The binder covers a surface of 3-hydroxyacyl-ACP dehydratase made up of an exposed strand edge, the start of a helix and neighbouring loops rich in aromatic residues.

Target sequence: MRYILLDRITAVEPGRSARGLKAVTLTDEVLHDHFPDYPIYPGALLVEAAAQLAGFLVEVTENRPSAAPRRALLAQIDRAKFYRPAQPGDSVELFAELAQSLDAAAKLSVGADVRGEKCMRATLTFVLRAVDSERVHAQRRYLYALWTRELPDKVWLP

Starting binder: GDEPYFEISAPGFDIEELIILEFVERMSKVSDDPERKKLYKKYAKKLKKAADKLAKEGTEEAREEFKKAVKEAYKELFENQ

This is the structural model for those sequences.
Amino acid sequence: MRYILLDRITAVEPGRSARGLKAVTLTDEVLHDHFPDYPIYPGALLVEAAAQLAGFLVEVTENRPSAAPRRALLAQIDRAKFYRPAQPGDSVELFAELAQSLDAAAKLSVGADVRGEKCMRATLTFVLRAVDSERVHAQRRYLYALWTRELPDKVWLP
Amino acid sequence: GDEPYFEISAPGFDIEELIILEFVERMSKVSDDPERKKLYKKYAKKLKKAADKLAKEGTEEAREEFKKAVKEAYKELFENQ
Repeated sequence: MRYILLDRITAVEPGRSARGLKAVTLTDEVLHDHFPDYPIYPGALLVEAAAQLAGFLVEVTENRPSAAPRRALLAQIDRAKFYRPAQPGDSVELFAELAQSLDAAAKLSVGADVRGEKCMRATLTFVLRAVDSERVHAQRRYLYALWTRELPDKVWLP
Repeated sequence: GDEPYFEISAPGFDIEELIILEFVERMSKVSDDPERKKLYKKYAKKLKKAADKLAKEGTEEAREEFKKAVKEAYKELFENQ
């Protein structure tokens, strides 16, 4: 995985919703390397963090322990809207809500807020695919265990 | 005031390319250097057109055109003055 942007999953209700956190820091290299004229934290990275949370929600919703896991792949970003840039020092609250689920596809509403102020809203569509790679499954299970380490109740992880 | 400063629909863009597109679009509106602002506006229009084509068509040809447009915009805006 190129970028691990989501830092923690703070709530999950399979089949319905999830919440998570992303910290923005001065050490985020994207702020320093590409745009010296006006360094802002890109809204596109908030979409990616929200997509990581949403993919998790889809996978815990649609997979079963009795079957090989299917992995969620982001197929479409619909009307991603950026309202305010996040800044270093911000704790970004991420959320994902399942809107529709049909067979091997899911549509979710996602967002990012800082201190109650709207930063990003989007609709995301995922497709579920069987993946023939134990390396991919092991990496995903490790990441999901890391993200959920502080949930008060255990959630089955695909 | 809850008008978005940027809005996009897209099939799976490369994240770095989306960052460049977002930045160029924003600078086309907020840059305080008139010469730079004109250049940002020029490439914001080119990039949006290529991104819309990719979103509509979804072909490898449209994806390569978008990648080329991003590379050209980055070069002209930040490497060549």

The binder's strand pairs with target Ile77 to Phe82, while its first helix lies across target Phe35, Tyr38 and Pro42 to Leu45. All structures here are predicted, and every outcome is computed from them, not measured. Each mutant is compared with its parent, the best design so far. Residues belong to the binder unless marked as the target's.

Mutant 1 combines Phe13 to Tyr, Phe23 to Met, Arg26 to Tyr and Lys48 to Gln, and the modelled interaction gets stronger. Loop residue 13 gains contact with target Ile77. On the first helix, Met23 keeps target Phe35 and trades Tyr38 for Ile40, while Tyr26 exchanges a hydrogen bond to target Tyr38 for packing against Ile40 and Pro85. Position 48 stays outside the interface. Broader nonpolar coverage may explain the joint gain, and this becomes the parent.

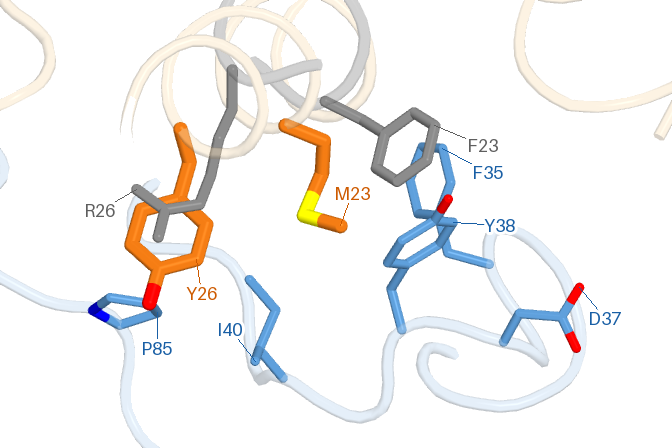
Phe23 to Met and Arg26 to Tyr, with old side chains gray, new ones orange, and target Phe35, Tyr38, Ile40 and Pro85 blue. In every panel, a dashed line is a polar contact in that particular model; the text counts only contacts that most of the models share.

With Ala10 to Ile, Pro11 to Thr, Glu22 to Ala and Tyr74 to Arg, mutant 2 has a weaker modelled interaction. Ile10 and Thr11 add hydrogen bonds along the target strand, and position 74 remains peripheral. Alanine, however, cannot replace Glu22's hydrogen bonds to the backbone of target Gly43 and Ala44, a loss that probably outweighs the additions.

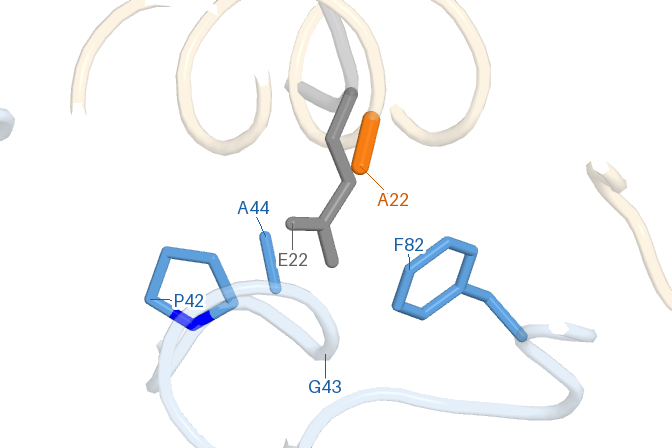
Glu22 to Ala beside target Pro42, Gly43, Ala44 and Phe82.

Mutant 3 carries Glu7 to Met, Leu18 to Pro, Met23 to Lys and Arg36 to Phe. The modelled interaction weakens. Pro18 largely loses target Ala44, and proline may distort the binder's helix. Lys23 gains a hydrogen bond to the backbone of target His34 but gives up Ile40. Met7's added contact with target Arg79 does not compensate.

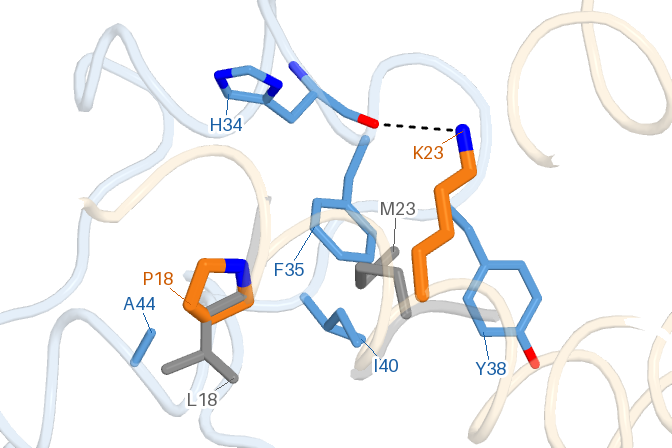
Met23 to Lys and Leu18 to Pro, with target His34, Phe35, Ile40 and Ala44.

Asp2 to Tyr, Glu22 to Asp, Tyr40 to Met and Gln81 to Asn leave the modelled interaction essentially unchanged in mutant 4. The shorter Asp22 still hydrogen-bonds to target Gly43 and Ala44. Tyr2 settles against target Tyr83 and Lys118, while Met40 forfeits a hydrogen bond to target Tyr38. Gains and losses may cancel, and the parent stays.

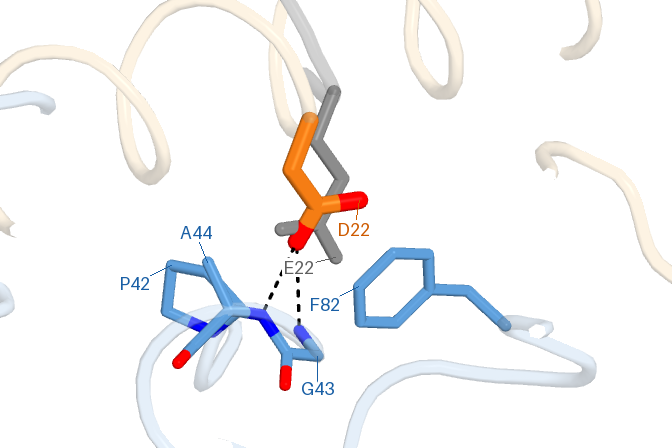
Glu22 to Asp near target Pro42, Gly43, Ala44 and Phe82.

In mutant 5, Ile15 to Leu and Ile19 to Leu strengthen the modelled interaction. Both helix positions keep their partners, with Leu15 adding target Glu48 and Leu19 adding target Ala44. Leucine branches farther from the backbone than isoleucine, which may fit better against the target helix. Both substitutions carry forward.

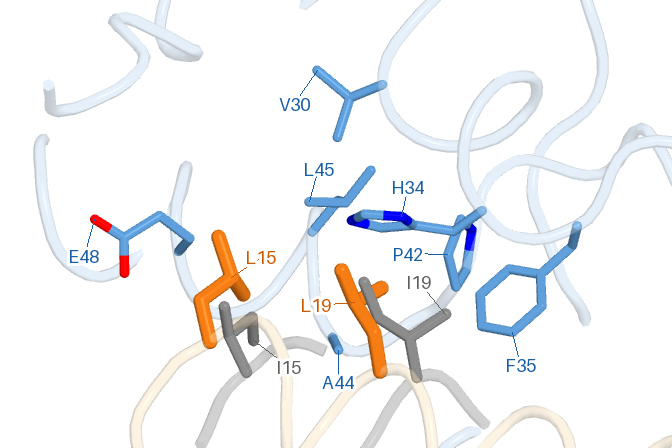
Ile15 to Leu and Ile19 to Leu among target Phe35, Pro42, Ala44, Leu45 and Glu48.

Mutant 6 pairs Glu16 to Asp with Ile20 to Ser, and the modelled interaction gets weaker. The original residues only graze target His34 and Phe35, and their replacements make no lasting contact. Leu19 also loses target Phe35, and Tyr40 and Phe78 lose target Tyr38. Aspartate and serine favor helices less, so the cost may be indirect.

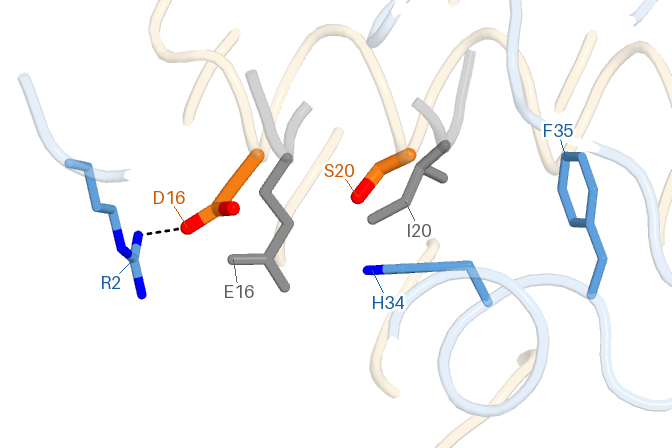
Glu16 to Asp and Ile20 to Ser, with target Arg2, His34 and Phe35.

Pro11 to Gln and Leu15 to Asp give mutant 7 a weaker modelled interaction. Position 11 lets go of target Gln76. Where Leu15 rests against target Ala44, Leu45 and Glu48, Asp15 touches target Met1 and puts a negative charge near that same glutamate. Lost packing and repulsion are both plausible causes.

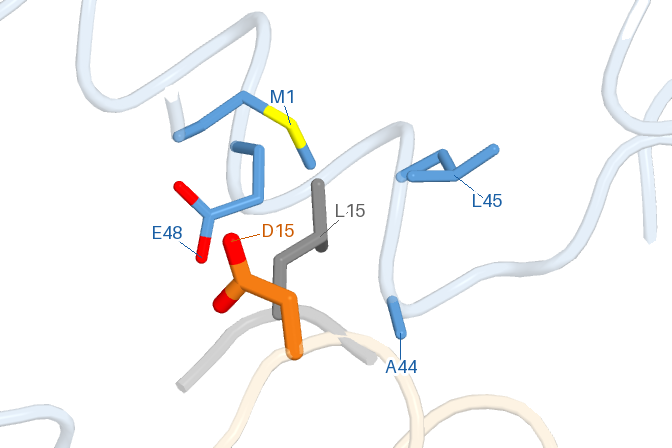
Leu15 to Asp beside target Met1, Ala44, Leu45 and Glu48.

Mutant 8 makes Ala10 to Met and Glu22 to Asp, and the modelled interaction strengthens. Met10 retains backbone pairing with target Ile77 and adds packing against it. Asp22 preserves the hydrogen bonds to target Gly43 and Ala44. Because Asp22 also appears in the neutral mutant 4, Met10 may be the contributor, but neither is tested alone. This is the new parent.

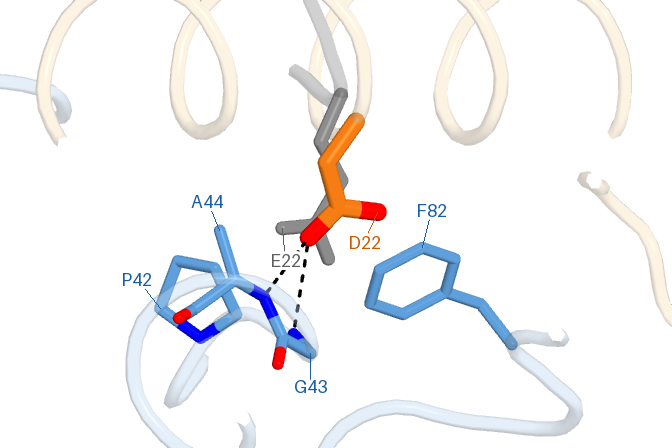
Glu22 to Asp, shown with target Pro42, Gly43, Ala44 and Phe82.

Ser9 to Asn, Leu18 to Ser, Tyr26 to Asn and Met27 to Ile make the modelled interaction much weaker in mutant 9. Leu18 fills a hydrophobic patch formed by target Ala44, Val47, Ile77 and Phe82, which the small, polar serine scarcely reaches. Asn9 loses a hydrogen bond to target Asp78, Asn26 loses target Pro85, and Ile27 loses target Tyr38, so the cost may be shared.

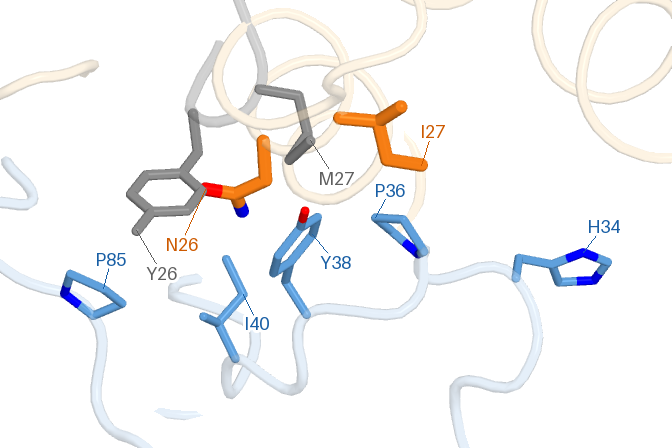
Tyr26 to Asn and Met27 to Ile near target His34, Tyr38, Ile40 and Pro85.

For mutant 10, Phe6 to Trp and Leu18 to Asp, the modelled interaction weakens sharply. The binder cannot be placed reliably, so its new contacts are unknown. In the parent both positions touch target Phe82. A charge in the hydrophobic patch is a likely problem, and the larger ring may add crowding.

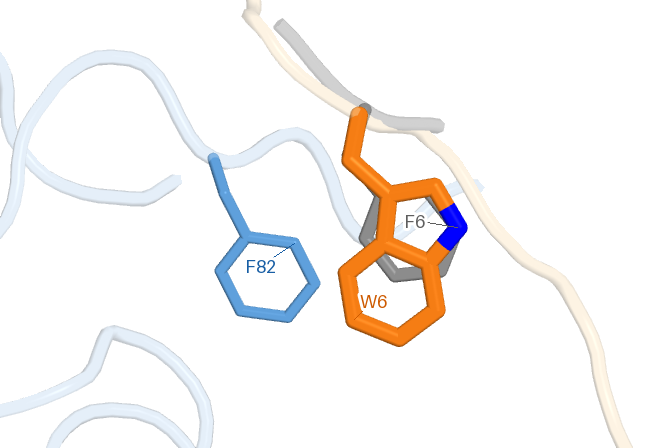
Phe6 to Trp with target Phe82.

Mutant 11 has Asp2 to Trp and Leu18 to Met, and its modelled interaction is far weaker. Trp2, in the terminal loop, loses the salt bridge to target Arg84. Met18 keeps target Ile77 and Phe82 but not Ala44 or Val47, and Met10's packing also goes. Shape may matter at position 18 as well as hydrophobicity, though the substitutions cannot be separated.

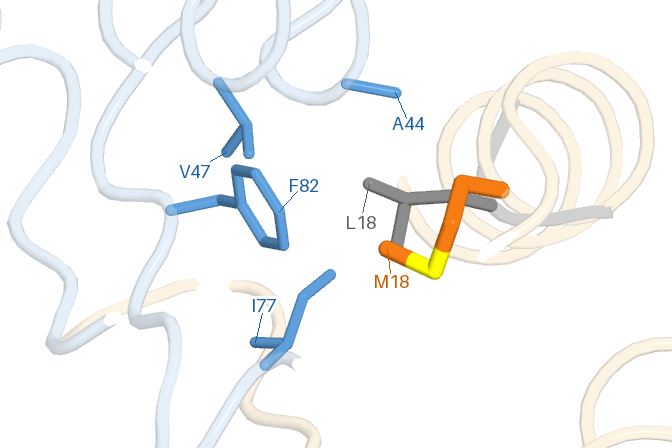
Leu18 to Met among target Ala44, Val47, Ile77 and Phe82.

Gly12 to Ala and Leu19 to Ile weaken the modelled interaction in mutant 12. Ala12 keeps its backbone bond to target Ala75 and adds packing. Ile19 touches target Ala44 and Leu45 but loses His34 and Pro42, and Tyr13's hydrogen bond to target Glu48 disappears. As in mutant 5, leucine seems the better fit at 19, although the loop may also need glycine's flexibility.

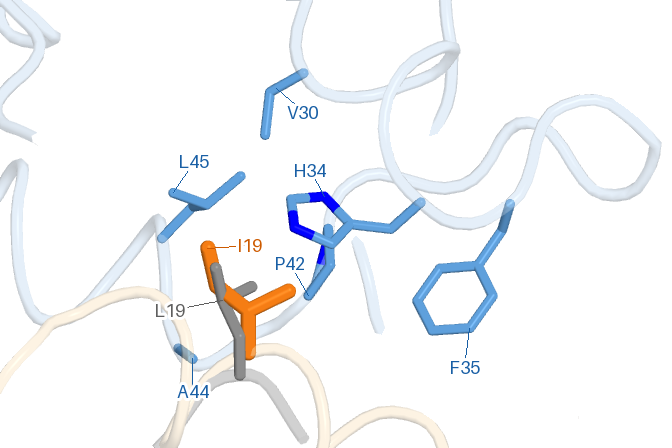
Leu19 to Ile beside target His34, Phe35, Pro42, Ala44 and Leu45.

Mutant 13 introduces Asp22 to Lys and Tyr40 to Ala. The modelled interaction becomes much weaker, and no dependable arrangement of the complex emerges. Tyr40 has no persistent target contact in this parent, which points toward position 22. Backbone amides at the start of a helix, here target Gly43 and Ala44, suit a carboxylate, and lysine's side chain cannot accept their hydrogen bonds.

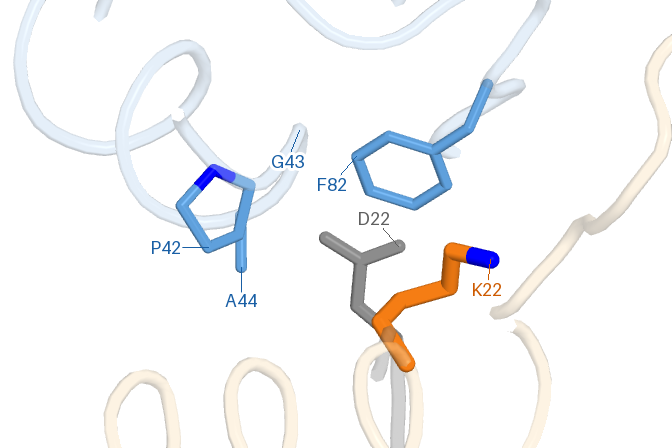
Asp22 to Lys with target Pro42, Gly43, Ala44 and Phe82.

With Phe6 to Leu and Glu25 to Met, the modelled interaction of mutant 14 gets stronger. Leu6 keeps the same backbone pairing and packing with target Phe82, and position 25 stays off the target. Leu15 regains target Ala44, but the contacts do not clearly explain the improvement. Both substitutions enter the parent.

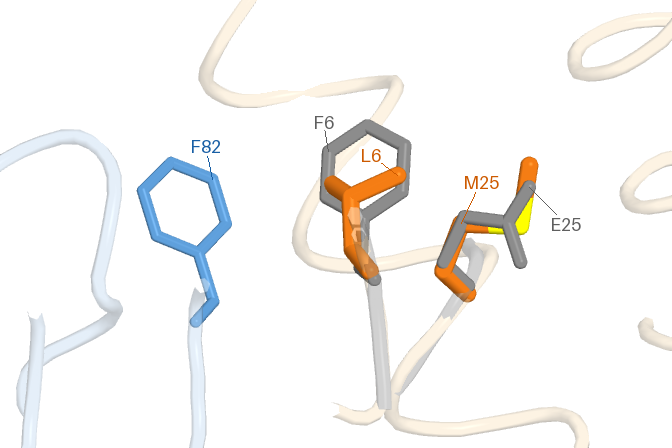
Phe6 to Leu and Glu25 to Met, with target Phe82.

Mutant 15, Met27 to Gln with Ala44 to Gly, leaves the modelled interaction about level. Glutamine lies against target Tyr38 as methionine does, perhaps because their lengths are similar. Binder position 44, on the second helix, is outside the interface either way. The parent is retained.

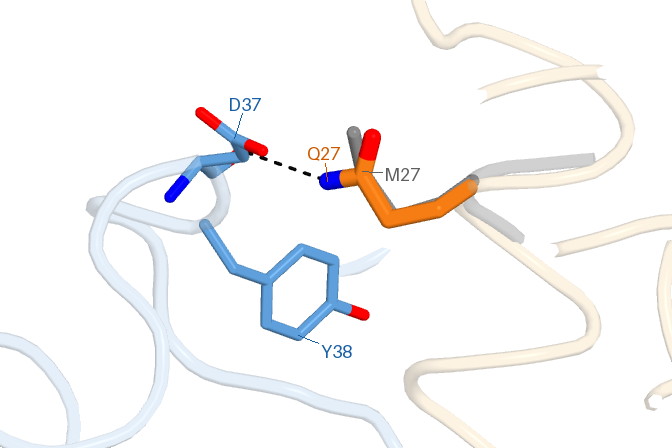
Met27 to Gln beside target Asp37 and Tyr38.

Mutant 16 brings together Leu6 to Phe, Met10 to Leu, Met23 to Phe and Met27 to Trp, and the modelled interaction holds steady. Strand positions 6 and 10 keep their partners. Phe23 retains only target Phe35, whereas Met23 also reaches target Tyr38, Ile40 and Pro42. Trp27 covers target Tyr38 and Ile40, possibly making up the difference. None of these is carried forward.

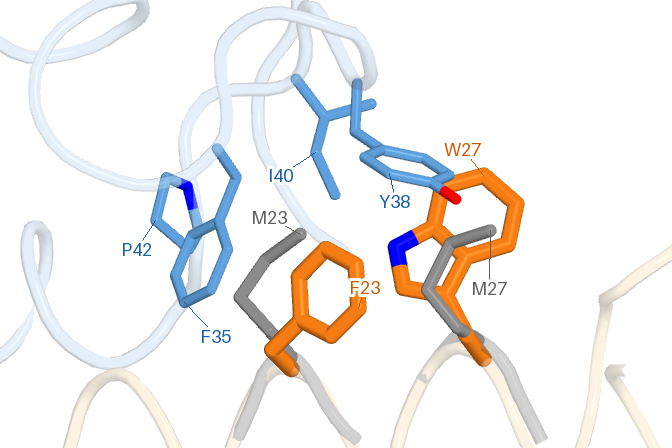
Met23 to Phe and Met27 to Trp among target Phe35, Tyr38, Ile40 and Pro42.

The best design is mutant 14, which also inherits the substitutions of mutants 1, 5 and 8. Its modelled interaction is far stronger than the starting binder's, and its interface is confidently predicted.

Final binder: GDEPYLEISMPGYDLEELLILDMVMYMSKVSDDPERKKLYKKYAKKLQKAADKLAKEGTEEAREEFKKAVKEAYKELFENQ

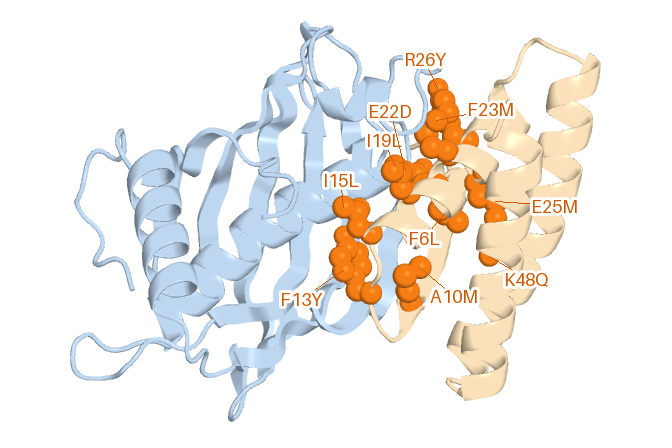
The final complex, with the target pale blue, the binder pale orange and side chains that differ from the start as orange spheres.

The predictions favor a binder whose backbone, from residues 5 to 12, pairs with the target edge between Ala75 and Phe82. Hydrophobic side chains support that pairing: leucine or phenylalanine at 6 against target Phe82, and methionine or leucine at 10 against target Ile77. At either end, Asp2 forms a salt bridge with target Arg84 and Tyr13 hydrogen-bonds to target Glu48.

On the helix, they favor leucines at 15, 18 and 19 over the nonpolar surface around target Ala44, and aspartate or glutamate at 22 to cap the target helix. Met23 and Tyr26 cover the loops around target Ile40, while position 27 tolerates several side chains. The changes to avoid, each seen only alongside others, are removing or reversing the charge at 22, placing an acid at 15 near target Glu48, and replacing Leu18, even with methionine.